# Fitting a nanobody to a head-tail connector protein

The starting design is a 125-residue nanobody that rests its CDR2 and CDR3 loops against a mostly helical site on a head-tail connector protein from Enterobacteriaceae. Every structure and binding effect here is computed, not measured.

Target: MITVSLDEVKNHLRIDHDIFDNDLTLKLQAAEARVLAHCQGTDFNKLNDQEILLIKAAMLNLIGFMDRVRAGEERDDKNYLPPSVHQLLMPFRTPGII

Starting nanobody: QVQLQESGGGLVQAGGSLRLSCAASGRTDSLKRMGWFRKAPGKEREFVAAISLIFNIEYYADSVKGRFAFSRDNAKNTVYLQMNSLKPEDTAVYYCVATENVYGFLKLPEGWDYWGQGTQVTVSS

Predicted structure:
Amino acid sequence: MITVSLDEVKNHLRIDHDIFDNDLTLKLQAAEARVLAHCQGTDFNKLNDQEILLIKAAMLNLIGFMDRVRAGEERDDKNYLPPSVHQLLMPFRTPGII
Amino acid sequence: QVQLQESGGGLVQAGGSLRLSCAASGRTDSLKRMGWFRKAPGKEREFVAAISLIFNIEYYADSVKGRFAFSRDNAKNTVYLQMNSLKPEDTAVYYCVATENVYGFLKLPEGWDYWGQGTQVTVSS
Repeated sequence: MITVSLDEVKNHLRIDHDIFDNDLTLKLQAAEARVLAHCQGTDFNKLNDQEILLIKAAMLNLIGFMDRVRAGEERDDKNYLPPSVHQLLMPFRTPGII
Repeated sequence: QVQLQESGGGLVQAGGSLRLSCAASGRTDSLKRMGWFRKAPGKEREFVAAISLIFNIEYYADSVKGRFAFSRDNAKNTVYLQMNSLKPEDTAVYYCVATENVYGFLKLPEGWDYWGQGTQVTVSS
């Protein structure tokens, strides 16, 4: 079972306060939607421990990217999935047959 | 094709606690989120809390943060809302909600496909 808590996101971003909780919550919702769209066809009930860690790392890294872009630390290429997130999710990309 | 059954409402004094339950039945394997809305007399339906069923991400309205908490029983397809430190302002009919869709806005009623019939929570001052 995958768990991504607001506290874990804050620890990942080294935040020790609640000031950005509403913003982080929106980023969590957006990251959830983005990762699930990428991982279509994945049976999340059958993930092994390594697969759980890859998806969790992808969620945390994607939220970190969204936060850095809003803060102005990453000024390029906000229009596509960060390479590190994309690489973590590559094993889970099983789109339907067109 | 999903049915939601709430329970656990009642009358409690301010500062007290209640635990709401929502059991989902039917085709529940496609659900992505479950949550709670509430409606007080004379007010619009208000988002209370939600949980992502895949990532176990918990979302809370600001007015309930630190007082309300989710838990789950996956074997029973049931979510729980523990409500502590209840205030008279928490008096409302509480609706369990669920959706198969992660693209809707959590805080809008239109983001949710399935609604229970509601359970009354009354907090006396």

Numbering runs sequentially along each chain, not by an antibody scheme. The nanobody's CDR2 covers a hydrophobic patch around target L36 and reaches the target's N-terminus. Its R33 and S52 hold target E32, while CDR3 lies along the helix near target Q29 and A33.

Each step makes substitutions in the baseline, the best nanobody so far.

## Around target E32 and the hydrophobic patch

Step 1. Is the target predicted to be bound less tightly after R to K at position 33 and I to P at position 57?

Result: Yes, far less tightly. R33, in CDR1, forms a salt bridge with target E32, and CDR2's I57 rests on target V4 and L28. The variant has no reliable pose. Lysine's shorter reach or proline's rigid backbone could be responsible.

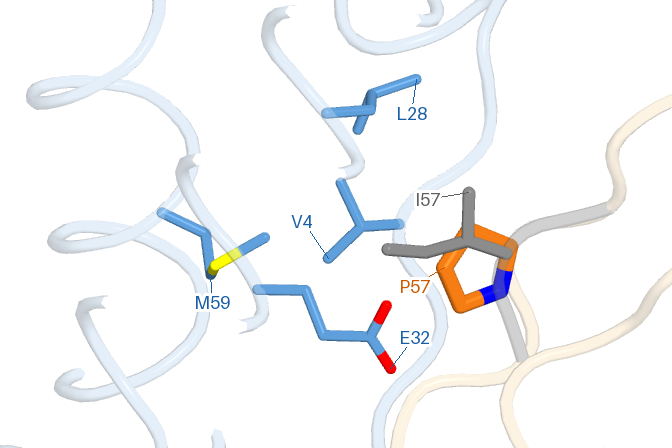
I to P at position 57, overlaid on the baseline pose near target V4, L28 and E32, with the old side chain gray, the new one orange and target residues blue. These views use one predicted model apiece and draw its polar contacts as dashes; a bond that most other predictions lack is treated as absent in the text.

Step 2. How's predicted binding affected by I to L at position 54, F to S at 55 and F to G at 105?

Result: Very negatively, with no dependable pose. I54 covers target L36 and F44, while CDR3's F105 only grazes target Q29. F55 nestles among target I2, E32, V35, L36, I55 and M59, so a small, polar serine probably leaves a cavity.

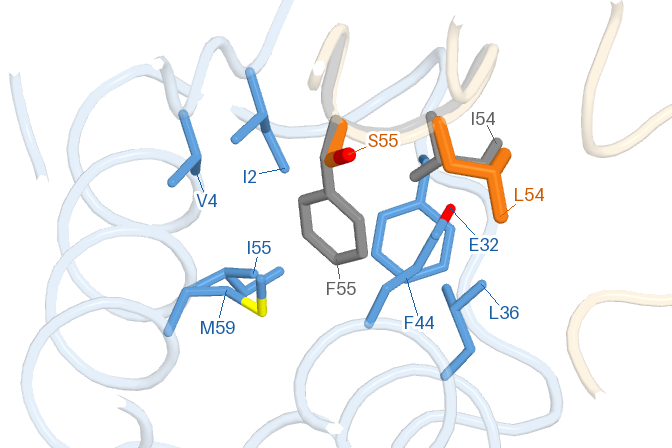
F to S at 55 and I to L at 54, overlaid on the baseline pose near target I2, L36 and F44.

Step 3. Does the variant with S to P at position 52 and Y to L at 103 represent a predicted improvement in binding?

Result: No, a large regression. S52 hydrogen-bonds to target E32, and CDR3's Y103 leans on target A33. Proline cannot donate that bond, which may be why no clear pose emerges.

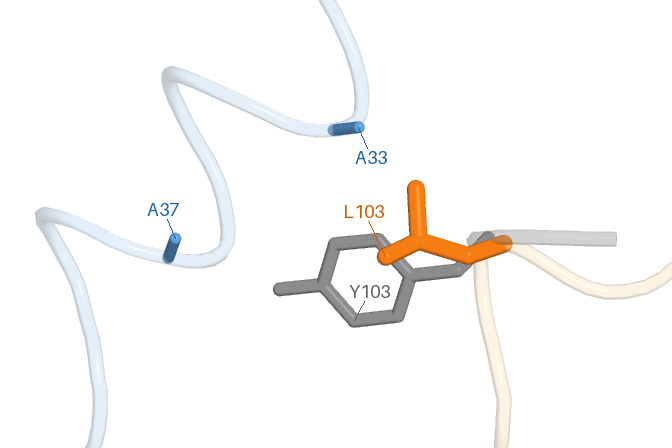
Y to L at 103, beside target A33 and A37.

Step 4. Is the target expected to be bound less tightly after K to E at position 32, I to L at 54 and I to W at 57?

Result: Yes, much less tightly, and the placement is uncertain. The nanobody's K32 brushes target E32, so glutamate could bring repulsion. Tryptophan may also be too bulky for I57's place against target V4 and L28.

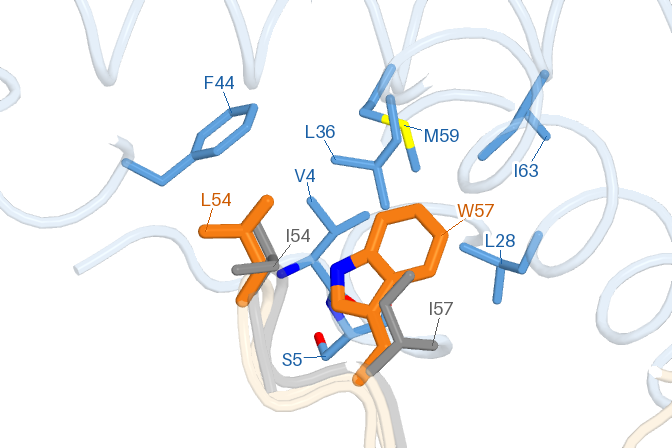
I to W at 57 and I to L at 54, overlaid on the baseline pose near target V4, L28 and L36.

Step 5. What happens to modelled binding with I to V at position 54, F to G at 55 and Y to Q at 59?

Result: It falls sharply, leaving no trustworthy pose. Glycine offers the hydrophobic patch no side chain, and glutamine removes the CDR2 ring lying on target T25 and Q29. Either loss could matter.

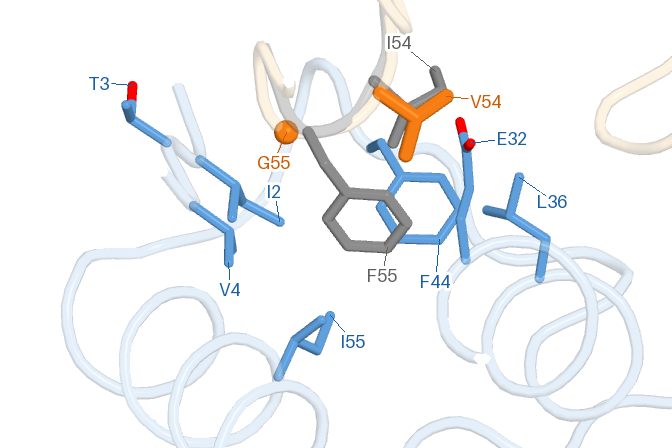
F to G at 55 and I to V at 54, overlaid on the baseline pose near target I2, L36 and F44.

Step 6. Is I to E at position 54, with F to G at 55 and Y to H at 59, a predicted improvement?

Result: No, a large regression, again without a settled pose. Besides stripping position 55, this variant puts a charge where I54 meets target L36 and F44, which is probably costly.

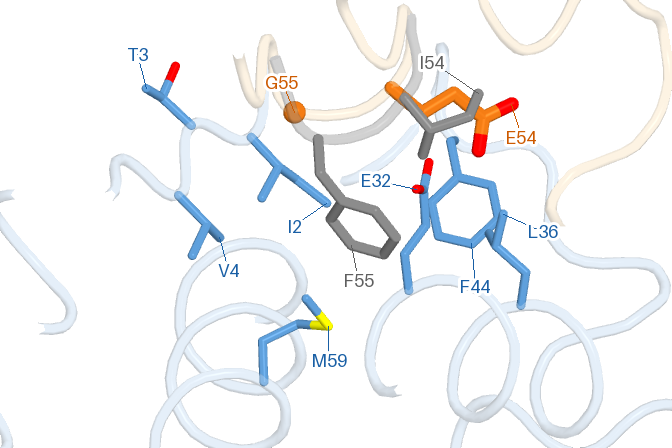
F to G at 55 and I to E at 54, overlaid on the baseline pose near target L36 and F44.

## Where CDR2 and CDR3 meet the helix

Step 7. Is the target predicted to be held less tightly after F to L at position 55, V to R at 102 and F to K at 105?

Result: Yes, far less tightly, with no credible pose. Leucine keeps position 55 hydrophobic. In CDR3, though, V102 fits against target E32, A33 and L36, where a long, charged arginine may lack room.

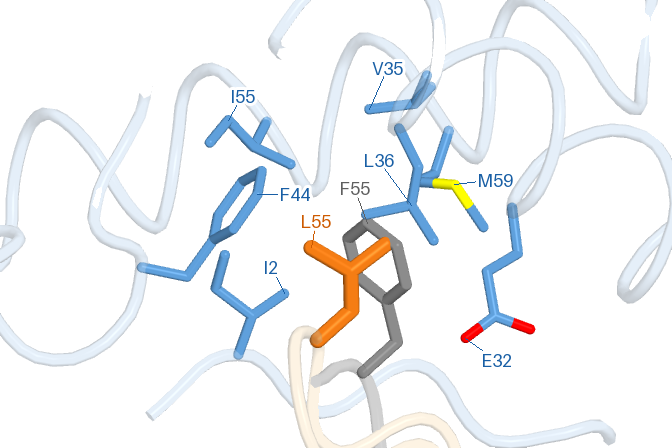
F to L at 55, among target I2, V35, L36 and M59.

Step 8. How's computed binding affected by N to H at position 56, I to W at 57 and V to N at 102?

Result: Very negatively. CDR2's N56 touches target M1 and T3 and hydrogen-bonds to the backbone of target I2. With no firm pose for the variant, bulk at 57, polarity at 102 and the histidine cannot be judged separately.

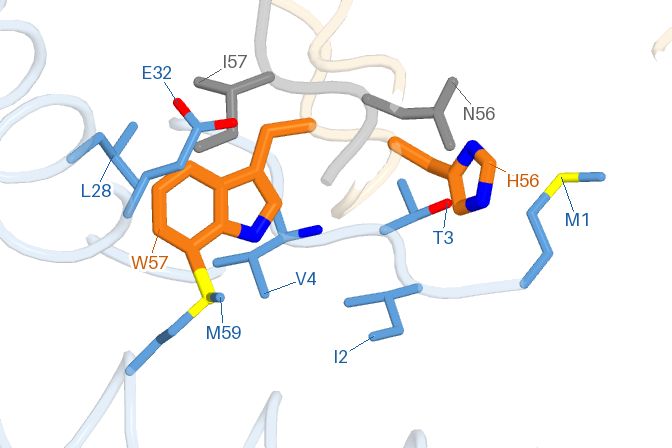
I to W at 57 and N to H at 56, near target M1, T3, V4 and L28.

Step 9. Does R to Y at position 33, with I to F at 54, improve predicted binding?

Result: No, it is a regression, and the pose is unresolved. Tyrosine cannot form a salt bridge with target E32, and phenylalanine may crowd target L36 and F44.

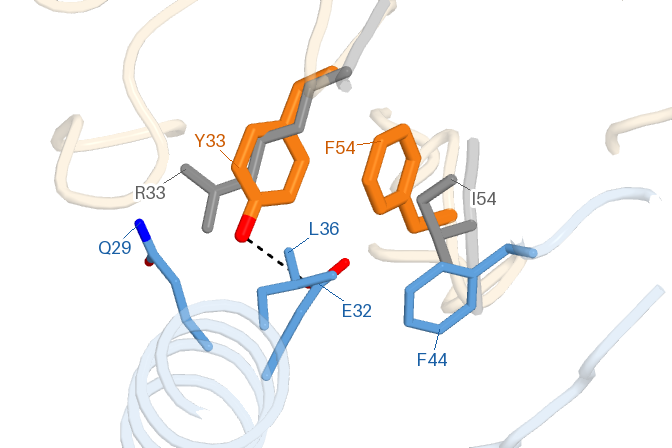
I to F at 54 and R to Y at 33, near target E32, L36 and F44.

## CDR2 and the target's N-terminus

Step 10. Is a looser hold on the target expected after I to S at position 54 and N to R at 56?

Result: Yes, much looser, with no reliable pose. Serine offers less surface to target L36 and F44, and arginine may not reproduce N56's bond to the target backbone.

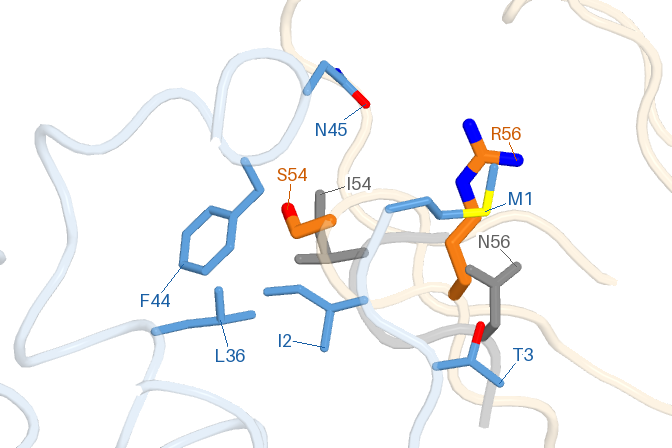
N to R at 56 and I to S at 54, near target I2, T3, L36 and F44.

Step 11. How's predicted binding affected by F to Y at position 55 and Y to F at 59?

Result: Very negatively, and no pose is convincing. One hydroxyl is added in the hydrophobic patch, where it may lack a partner. Another is removed beside the polar target residues T25 and Q29.

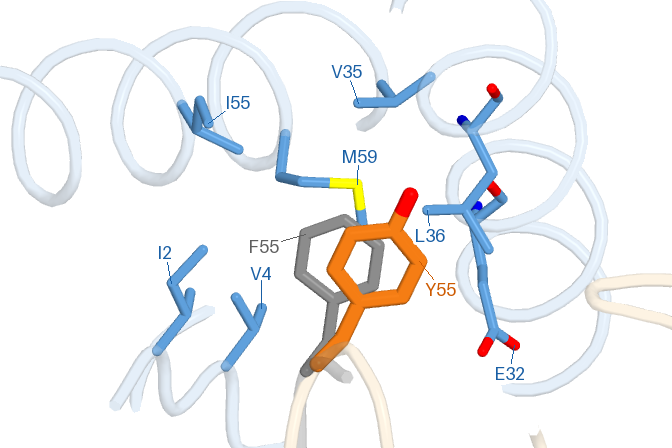
F to Y at 55, overlaid on the baseline pose among target I2, V35, L36 and M59.

Step 12. Does the variant with I to T at position 54 and F to N at 105 represent a predicted improvement?

Result: Yes, an improvement, and it becomes the baseline. T54 keeps isoleucine's contacts with target L36 and F44, and N105 still just skims target Q29. F55 now also reaches target F44, perhaps because the smaller, still branched threonine makes room.

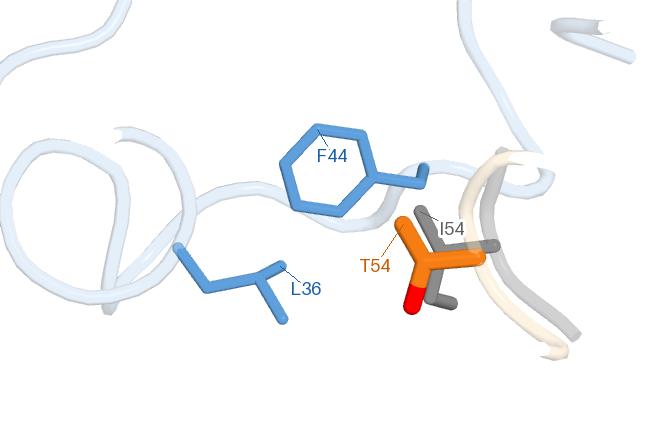
I to T at 54, against target L36 and F44.

Step 13. Is the target predicted to be bound less tightly after S to R at position 52, T to I at 54 and V to M at 102?

Result: Yes, less tightly. The pose shifts, and R52 forms a salt bridge with target E32 while R33 loses its own. I54 trades target L36 for I2, and M102 leaves target E32 and A33 for F44, keeping L36. F55 loses target V35 and its backbone bond to target V4. The longer side chains seem to displace the nanobody, and new contacts with target Q29 do not compensate.

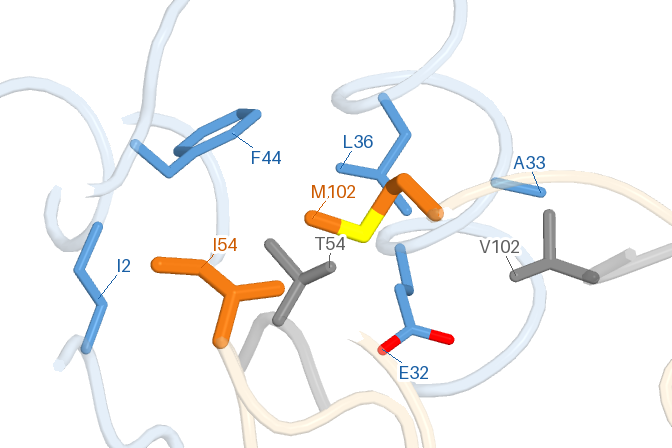
T to I at 54 and V to M at 102, near target I2, E32, L36 and F44.

Step 14. How does modelled binding respond to N to Y at position 56 and G to R at 104?

Result: Very negatively, with no dependable pose. Tyrosine may be too large beside target M1 and T3. CDR3's G104 hardly meets target Q29, but its flexibility could help shape the loop.

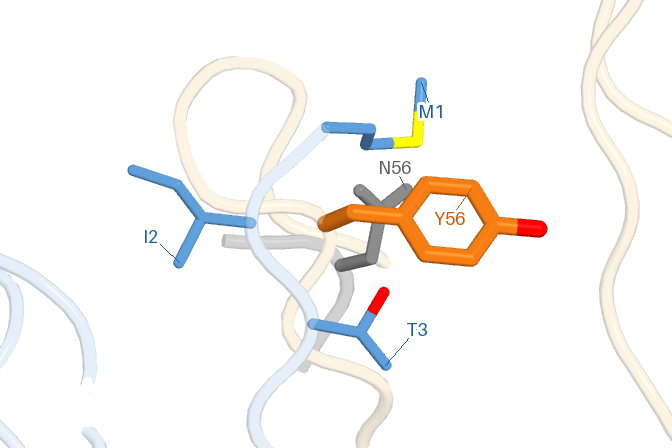
N to Y at 56, beside target M1, I2 and T3.

## From target T25 across the interface

Step 15. Is L to V at position 106, with K to F at 107, a predicted improvement?

Result: Yes, an improvement, and both CDR3 substitutions carry forward. V106 retains leucine's contact with target Q29 and adds a backbone hydrogen bond to it. K107 has no lasting contact, whereas F107 lies on target T25, plausibly widening the interface.

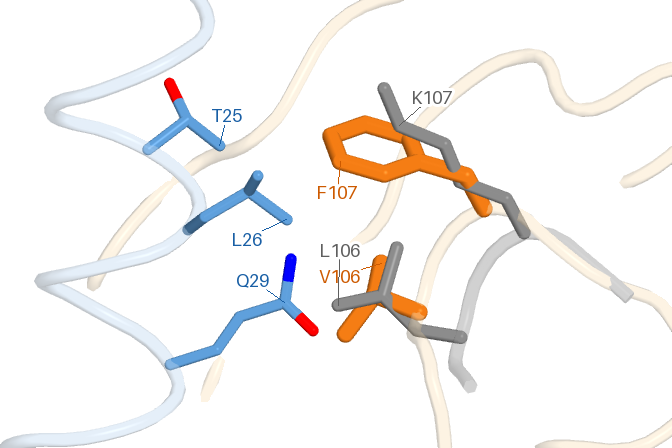
L to V at 106 and K to F at 107, near target T25, L26 and Q29.

Step 16. Is the target expected to be bound less tightly after F to I at position 55, N to H at 56 and P to L at 109?

Result: No, more tightly, making this the new baseline. The nanobody's I55 keeps target I2, L36, F44 and M59 but gives up F55's other contacts, including the backbone bond to target V4. H56 still touches target M1 and T3 and now pairs backbone to backbone with both I2 and V4, which may explain the gain. I57 moves from target V4 to E32, and CDR3 position 109 has no steady contact before or after. Histidine at 56 also appears in step 8, so its neighbors likely matter.

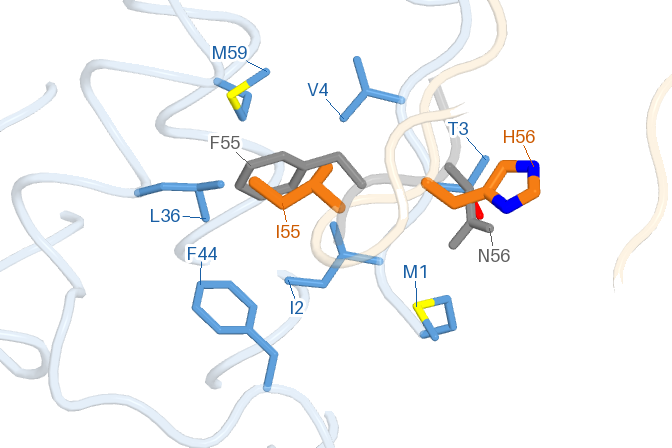
F to I at 55 and N to H at 56, near target I2, V4, L36 and M59.

Step 17. How's predicted binding affected by R to N at position 33 and V to T at 106?

Result: Very negatively, with no clear pose. Threonine resembles the valine against target Q29 in shape, so losing the salt bridge to target E32 seems the likelier cause.

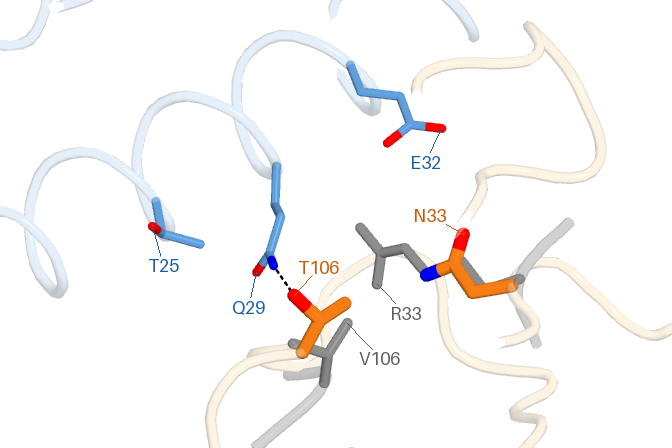
V to T at 106 and R to N at 33, near target T25, Q29 and E32.

## What this target wants

The best design comes from step 16 and combines T54, I55, H56, N105, V106, F107 and L109.

Final nanobody: QVQLQESGGGLVQAGGSLRLSCAASGRTDSLKRMGWFRKAPGKEREFVAAISLTIHIEYYADSVKGRFAFSRDNAKNTVYLQMNSLKPEDTAVYYCVATENVYGNVFLLEGWDYWGQGTQVTVSS

Its predicted binding is far better than the start's, though the modelled interface is only moderately certain. It also shows framework K65 forming a salt bridge with target D21, Y59 hydrogen-bonding to target E32, and F107 reaching target L26.

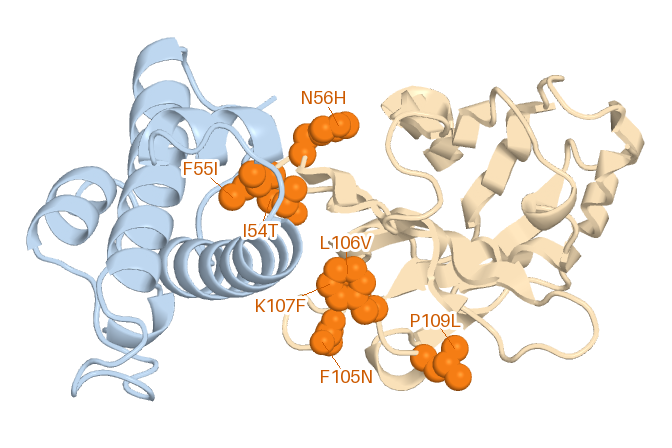
The final complex, with the target pale blue, the nanobody pale orange and side chains that differ from the start as orange spheres.

Since substitutions always come in groups, these preferences are inferences. The predictions favor surrounding target E32 with arginine at nanobody position 33, serine at 52 and tyrosine at 59. For the hydrophobic patch, they favor compact threonine at 54 and nonpolar isoleucine or phenylalanine at 55, with histidine at 56 pairing its backbone with the target's N-terminus. Along the helix, they favor isoleucine at 57, valine at 102 and 106, and phenylalanine at 107.

They disfavor replacing R33, proline at 52 or 57, tryptophan at 57, long side chains at 102, and anything tiny or polar at 55.